Side-chain swaps in an antibody Fv modelled against a phytoplasma DUF4065 protein

The binder covers a surface of helices and loops, where exposed aromatic and aliphatic side chains lie beside a strongly charged loop. This surface belongs to a DUF4065 domain-containing protein from Candidatus Phytoplasma pruni, possibly represented here by a single domain. All structures and outcomes below are computed, and none has been measured.

Target sequence: MSHHQNNSPYEQCVLDHLSQHDPGLIQSTFYLLKTAQEQNILDITNLKLQKLVYYSHIHHLVKTKQKEAIINSSIEAWPYGPVIPKLYFLFIGYQTQPIRIDFSQINFQIDVKPSLQTSIKYILKKYGSWSSVQLTDKSHTEDPWINAWRLNQRFEERIIPQNNIYEYYRQNKL

Starting Fv: VH: QVQLVQSGPEVKKPGTSMKISCKASGFTFKLDAIQWVRQARGQRLEWIGWINVKNGVTNYAQKFQERVTITRDMSTSTAYMELSSLRSEDTAVYYCAAHRLRYEGDFYWGQGTLVTVSS VL: DIQMTQSPSSLSASVGDRVTITCRASQSVYYALNWYQQKPGRAPKLLIYAADHLESGVPSRFSGSGSGTDFTLTISSLQPEDFATYYCQQLIYFTSTFGQGTKLEIK

Folding the sequences together gives this model.
Amino acid sequence: MSHHQNNSPYEQCVLDHLSQHDPGLIQSTFYLLKTAQEQNILDITNLKLQKLVYYSHIHHLVKTKQKEAIINSSIEAWPYGPVIPKLYFLFIGYQTQPIRIDFSQINFQIDVKPSLQTSIKYILKKYGSWSSVQLTDKSHTEDPWINAWRLNQRFEERIIPQNNIYEYYRQNKL
Amino acid sequence: QVQLVQSGPEVKKPGTSMKISCKASGFTFKLDAIQWVRQARGQRLEWIGWINVKNGVTNYAQKFQERVTITRDMSTSTAYMELSSLRSEDTAVYYCAAHRLRYEGDFYWGQGTLVTVSS
Amino acid sequence: DIQMTQSPSSLSASVGDRVTITCRASQSVYYALNWYQQKPGRAPKLLIYAADHLESGVPSRFSGSGSGTDFTLTISSLQPEDFATYYCQQLIYFTSTFGQGTKLEIK
Repeated sequence: MSHHQNNSPYEQCVLDHLSQHDPGLIQSTFYLLKTAQEQNILDITNLKLQKLVYYSHIHHLVKTKQKEAIINSSIEAWPYGPVIPKLYFLFIGYQTQPIRIDFSQINFQIDVKPSLQTSIKYILKKYGSWSSVQLTDKSHTEDPWINAWRLNQRFEERIIPQNNIYEYYRQNKL
Repeated sequence: QVQLVQSGPEVKKPGTSMKISCKASGFTFKLDAIQWVRQARGQRLEWIGWINVKNGVTNYAQKFQERVTITRDMSTSTAYMELSSLRSEDTAVYYCAAHRLRYEGDFYWGQGTLVTVSS
Repeated sequence: DIQMTQSPSSLSASVGDRVTITCRASQSVYYALNWYQQKPGRAPKLLIYAADHLESGVPSRFSGSGSGTDFTLTISSLQPEDFATYYCQQLIYFTSTFGQGTKLEIK
């Protein structure tokens, strides 16, 4: 029987690591999930989350002209588009089900800069109603994913370089 | 290169259980999961389930959900698959295979284990 | 579970022929699809991973294409060693299924 646990020992270890080494990713992710819930966007699966966080990061990166990076973790090209693997593994227990967070039970503060809040709200307004299929299909047409996907290196991560993201999306605005 | 070595063939009576081991002979940082697949004579490949070796999380095909248990022992790099309430239609060759969660790269297959269920 | 349907179920062809085998998923699996070759009494051998990536050591006459629900394995010039059964396997999320197989026989 599959078991949905938000904070299994493994998932808690991943959360602790990311909170320490990539707090911008964790803060932006939980802000996004909270904001989506407040807007009755209730279909945020792990895969959909990956895309919304990715596009929020991009919007912020372009808007600040790379002065403020929010994701320090690697972004990889997967069959289902751009993925942040450690964030994916944080929510692996949900499998294909929507992520459900009881924010009254959250023991840490969600503290996100106004400029990043603006980017997250923009992405949720524009893309929050899109399915994970639509978001993934969109990402498959964009150069950062395509170029990393075409790397013919087995056992190597297909890293999407941050500069490639910036260069593409500053000319192909979200 | 990862090699997967499975336990030997088994003959079982209906209603009993069987448990197959799958030992990995070499550690790779890219191995995330062990999956189990079976094939009855002349039949298609049938996915049974898998285990994430790093966190122990399992998923099973609906057909097997009530009868299968997949486990692993990290200290010996060994995965196990146990199937209970055996029936004659469970007679098959059972394979384990190494798998990456990124759904890329080499799948290293074990040699197969024939399990025969007969009275 | 996601259903995978291969076509055709069997195929007769001659050495040198171009062969195509298709696989259709009941819902999108994006690029999460593998192709395998299996000869009698042997474990399956990976040919194509991630829909269109050639596995190391596999001859370049093998290629894969497609995404979403429709996928194709192509053998550009059939060789004697290519007579086997071919399977697709979807690996979306945390589940998997195999197609029913396509038996490729010598004409």

The prefixes H: and L: mark the binder's heavy and light chains, each numbered sequentially, and unprefixed residues are the target's. In the starting model, CDR-L1 lies against Y80, H140 and W149, CDR-H2 reaches Y10 and Q95, and CDR-H3 forms salt bridges with E76, R154 and R158. Each candidate is built on the best design so far and compared with it.

Once L:Y30R and L:S56K are introduced, the predicted interaction weakens sharply. In CDR-L1, L:Y30 rests against L47, Y80, V133, T136 and H140, while L:S56 in CDR-L2 only grazes R154. The candidate cannot be placed reliably. A flexible, charged arginine probably suits the largely nonpolar site poorly, though a lysine near R154 may add repulsion.

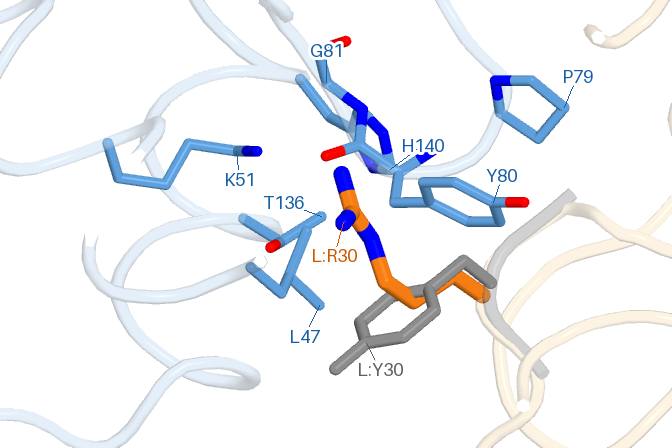
L:Y30R is overlaid on the earlier pose near L47, Y80 and H140, with the old side chain gray, the new one orange and target residues blue. Here and below, any dashes link polar atoms that lie close in one sampled model; the text follows the consensus of the predictions, so the two can differ.

Grafting H:N55Y and L:Y30F onto the starting design improves its predicted grip. In CDR-H2, H:N55 touches Y10, whereas the larger tyrosine also reaches V14 and F89, and nearby H:V57 settles against Y10 and I92. L:F30 keeps the old tyrosine's partners, suggesting that the hydroxyl is dispensable. The credit cannot be divided, and both swaps are carried forward.

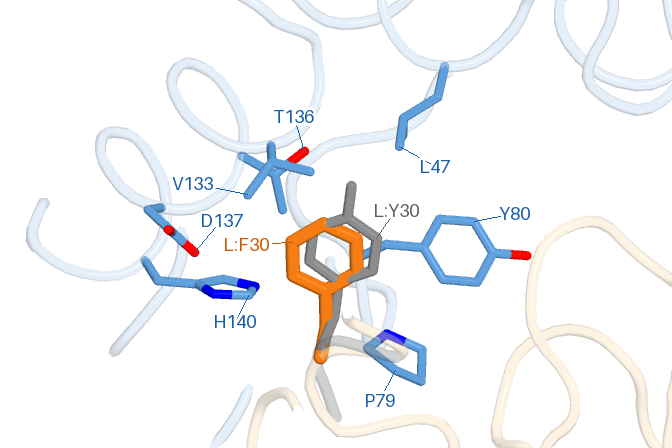
L:Y30F is shown among L47, Y80, V133, T136 and H140.

Taken together, H:Y103I and L:F30L appear strongly to disfavor modelled binding. H:Y103 in CDR-H3 now lies against E156 and E157 and hydrogen-bonds to their backbone, which an isoleucine side chain cannot do. Leucine keeps L:30 hydrophobic but gives up its flat ring. No dependable pose emerges, and either loss could be responsible.

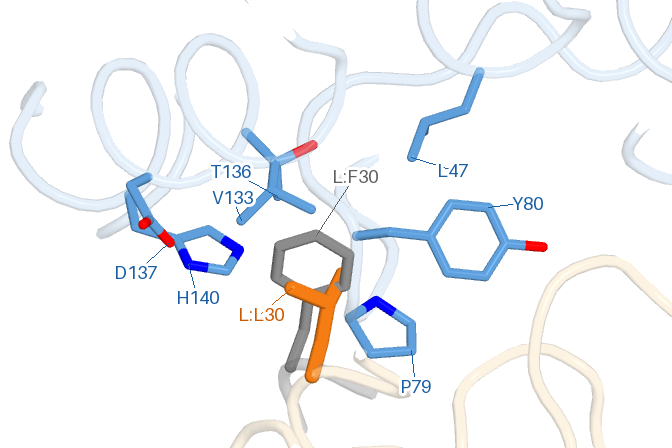
L:F30L is shown near L47, Y80 and H140.

With H:E104F and L:F30T introduced, the computed interaction weakens. The CDR-H3 phenylalanine adds Y80 to the glutamate's contact with P79. L:T30 hydrogen-bonds to the P79 backbone and keeps T136, but leaves L47, Y80, V133 and H140, while L:Y31 loses W149. The new contacts, including a backbone hydrogen bond from L:L91 to Y80, seem not to repay the lost packing.

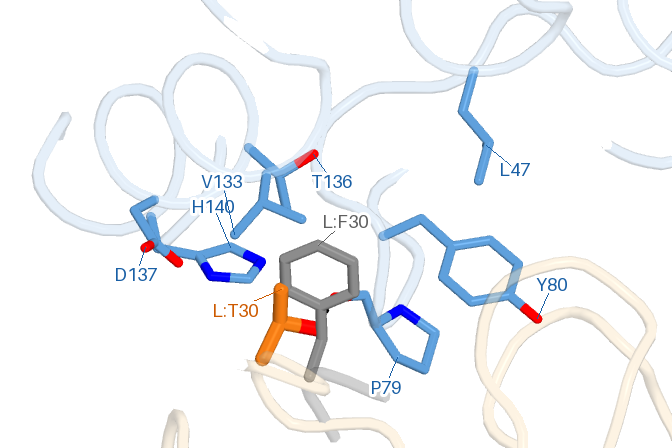
L:F30T is shown near P79, Y80 and T136.

Grafting H:L101I and L:F30L onto the best design so far greatly loosens its predicted grip. H:L101 in CDR-H3 leans on F89, and isoleucine moves the side chain's branch closer to the backbone. Again the model finds no reliable placement. Both candidates carrying L:F30L fare badly, which casts suspicion on that swap without isolating it.

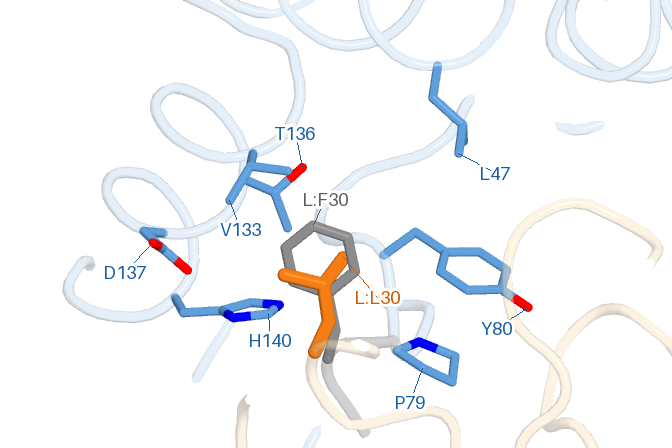
L:F30L is shown beside Y80, V133 and T136.

Taken on its own, H:Y55R appears strongly to disfavor predicted binding. The tyrosine lies across Y10, V14 and F89, and the arginine candidate has no trustworthy pose. Since the smaller asparagine is accommodated here, a positive charge against this hydrophobic patch is a likelier cause than loss of the ring alone.

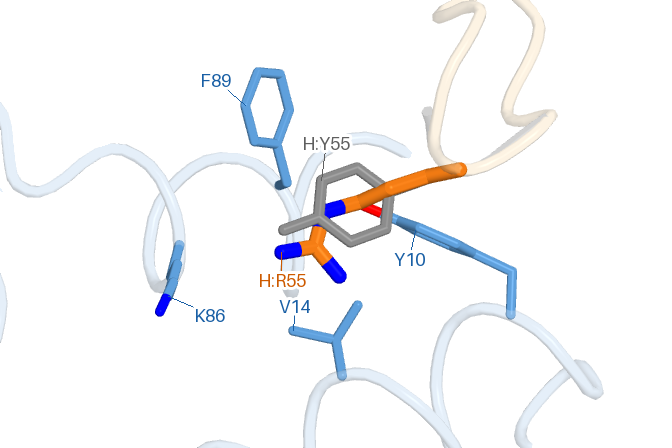
H:Y55R is overlaid on the earlier pose near Y10, V14, K86 and F89.

Once L:F30P is introduced, the modelled interaction weakens drastically, leaving no credible pose. Proline cannot span the site from L47 to H140 as phenylalanine does, and it also restricts the CDR-L1 backbone. This single swap shows how sensitive the prediction is to L:30.

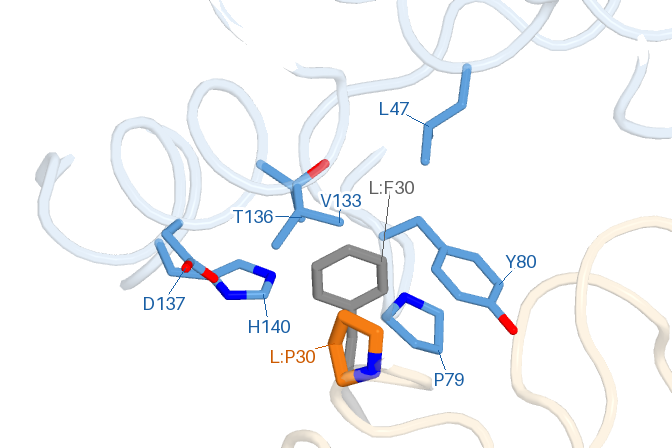
L:F30P is shown near L47, Y80 and H140.

Adding L:F30E and L:S56N to the best design so far loosens its predicted grip severely, and no settled arrangement is found. L:S56 has only marginal contact with R154 to lose. The glutamate is the stronger suspect, because it puts a carboxylate where a ring lay against L47, Y80 and V133.

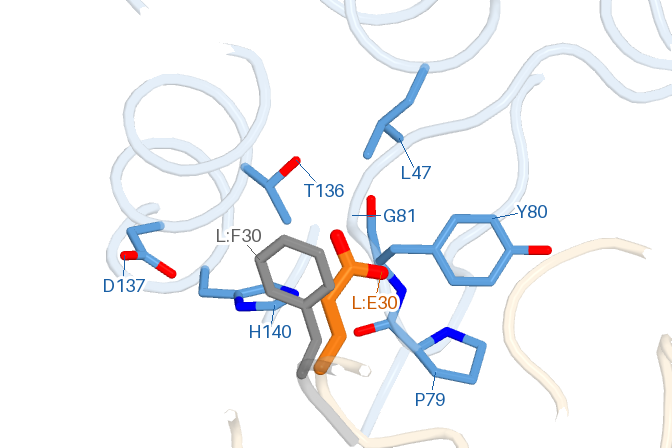
L:F30E is overlaid on the earlier pose near L47, Y80, D137 and H140.

As a pair, H:L31K and H:N52Y appear to favor computed binding. H:31 in CDR-H1 has no steady contact as either leucine or lysine. In CDR-H2, H:N52 merely brushes F89, while tyrosine packs against both F89 and I92. Covering these hydrophobic side chains plausibly explains the gain, although the tyrosine is not tested alone. Both swaps are kept.

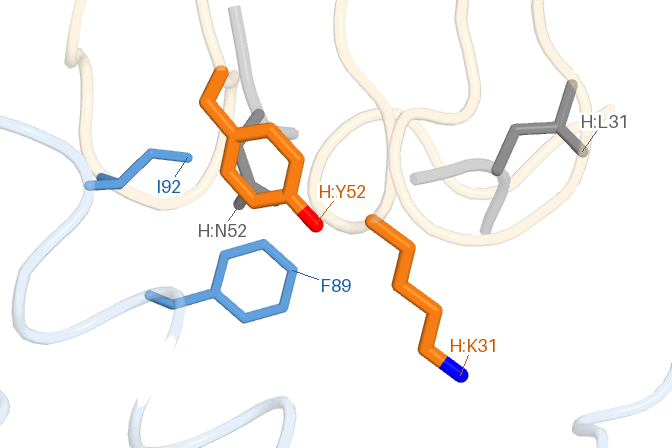
H:N52Y and H:L31K are shown with F89 and I92.

Once H:V57I is introduced, the predicted interaction persists essentially unaltered. Both side chains rest on Y10 from CDR-H2, and the extra carbon finds no new partner. Valine is retained.

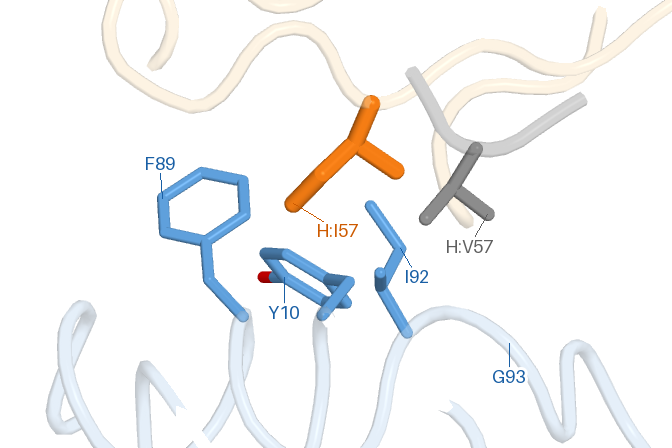
H:V57I is shown near Y10, I92 and G93.

Grafting H:Y55N and L:A32S onto the best design so far leaves its modelled grip about the same. Asparagine gives up Y10 and V14 for a faint touch on I92, and H:V57 loses Y10. In CDR-L1, serine skims P79 and Y80 just as alanine does. The contacts do not explain why the lost packing costs so little, though H:Y52 may now secure this region. Neither swap is adopted.

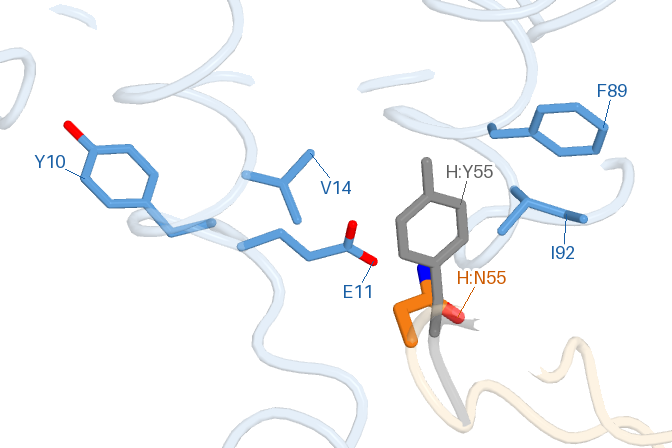
H:Y55N is shown near Y10, V14 and I92.

In combination, H:D106N and H:F107S appear neutral for predicted binding. H:D106 by now only grazes R154, while H:F107 packs against R154 and F155, and neither replacement holds a steady contact. This end of CDR-H3 seems to contribute little. The swaps are set aside.

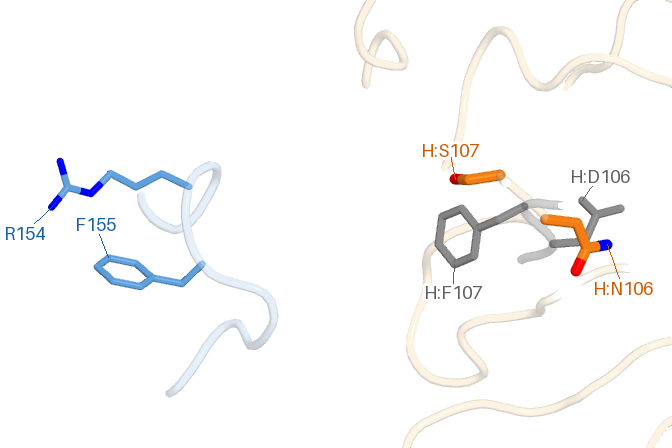
H:F107S and H:D106N are shown with R154 and F155.

Once H:A33I is introduced, the computed interaction strengthens. This CDR-H1 alanine has no steady contact, and isoleucine only just reaches F89 and I92. Elsewhere, L:A32 gains P79 and L:F94 gains W78 and F89, while H:R102 leaves W78. The benefit may therefore be indirect, with the added bulk helping to seat neighboring loops. The swap is carried forward.

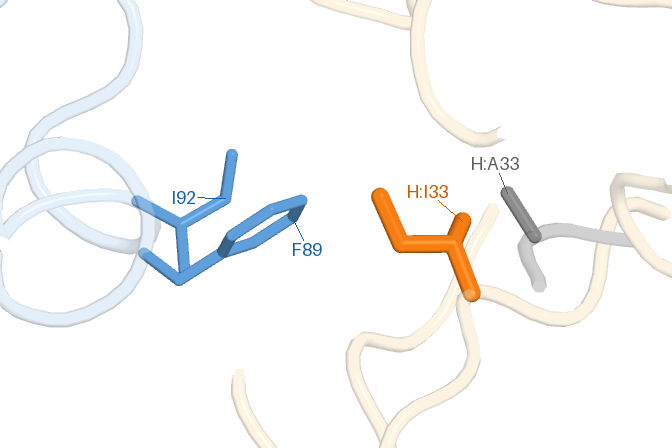
H:A33I is shown with F89 and I92.

Grafting H:N59S onto the best design so far loosens its predicted grip. The CDR-H2 asparagine packs against Q95, which the shorter serine scarcely reaches. The pose shifts, parting H:W50 from I92 and L:F94 from W78, so this modest contact may help position the Fv.

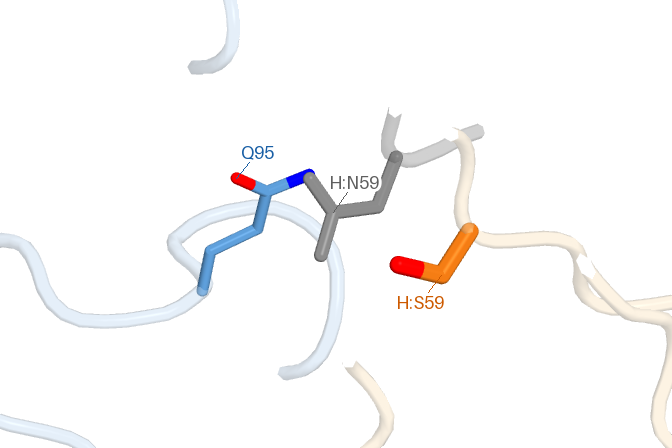
H:N59S is shown with Q95.

Taken together, H:N59S and H:L101P appear to disfavor modelled binding. Serine again nearly loses Q95. H:L101, by now just brushing R154 and F155, becomes a proline that packs on F89, while H:R102 gains packing on E76 and W78, and H:E104 on E156. These additions apparently fail to offset the serine, and neither swap is kept.

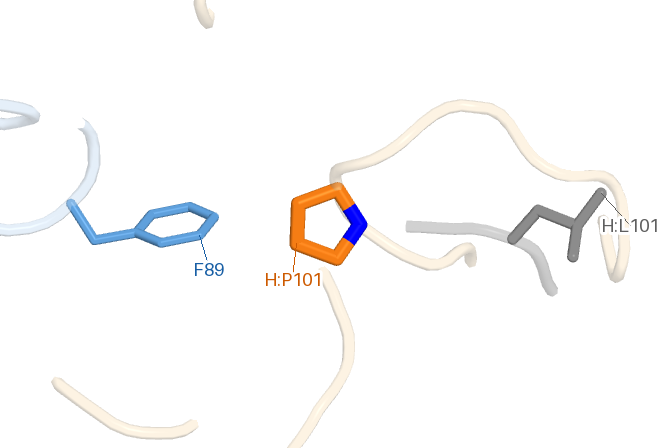
H:L101P is shown near F89, with the earlier binder laid onto the new pose.

The best design overall carries H:L31K, H:A33I, H:N52Y, H:N55Y and L:Y30F. It is predicted to bind far better than the starting Fv, with moderate confidence in the modelled interface.

Final Fv: VH: QVQLVQSGPEVKKPGTSMKISCKASGFTFKKDIIQWVRQARGQRLEWIGWIYVKYGVTNYAQKFQERVTITRDMSTSTAYMELSSLRSEDTAVYYCAAHRLRYEGDFYWGQGTLVTVSS VL: DIQMTQSPSSLSASVGDRVTITCRASQSVFYALNWYQQKPGRAPKLLIYAADHLESGVPSRFSGSGSGTDFTLTISSLQPEDFATYYCQQLIYFTSTFGQGTKLEIK

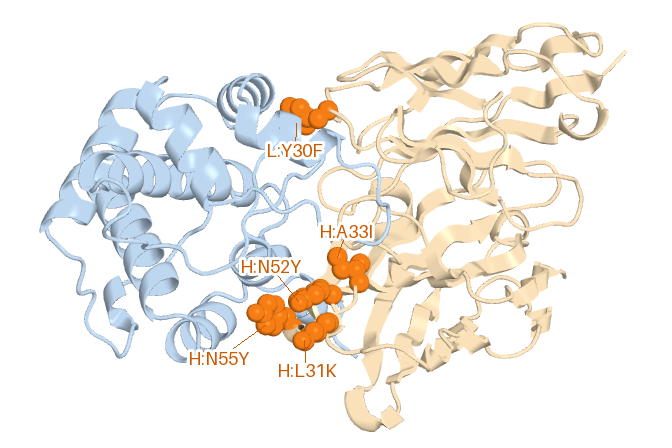
The whole final complex is shown with the target pale blue, the binder pale orange and side chains that differ from the start as orange spheres.

Against this target, the predictions favor an aromatic ring at L:30, facing Y80, V133, T136 and H140. Phenylalanine and tyrosine both serve, whereas every candidate with a non-aromatic residue there fares worse, though only proline is tested alone. They also favor hydrophobic cover around F89 and I92, supplied by tyrosine at H:52 and aided by isoleucine at H:33. Asparagine is preferred to serine at H:59, beside Q95. Near Y10, H:55 accepts tyrosine or asparagine, and H:57 valine or isoleucine.

The final model also rests on L:Y31 against P79, H140, W145 and W149, and on L:F94 against W78, Y88, F89 and I92. Salt bridges join H:R102 to E76 and E157, and L:E55 to R154, but none of these binder positions is varied. The changes the predictions most discourage are removing the ring at L:30, placing arginine at H:55 and shortening H:59.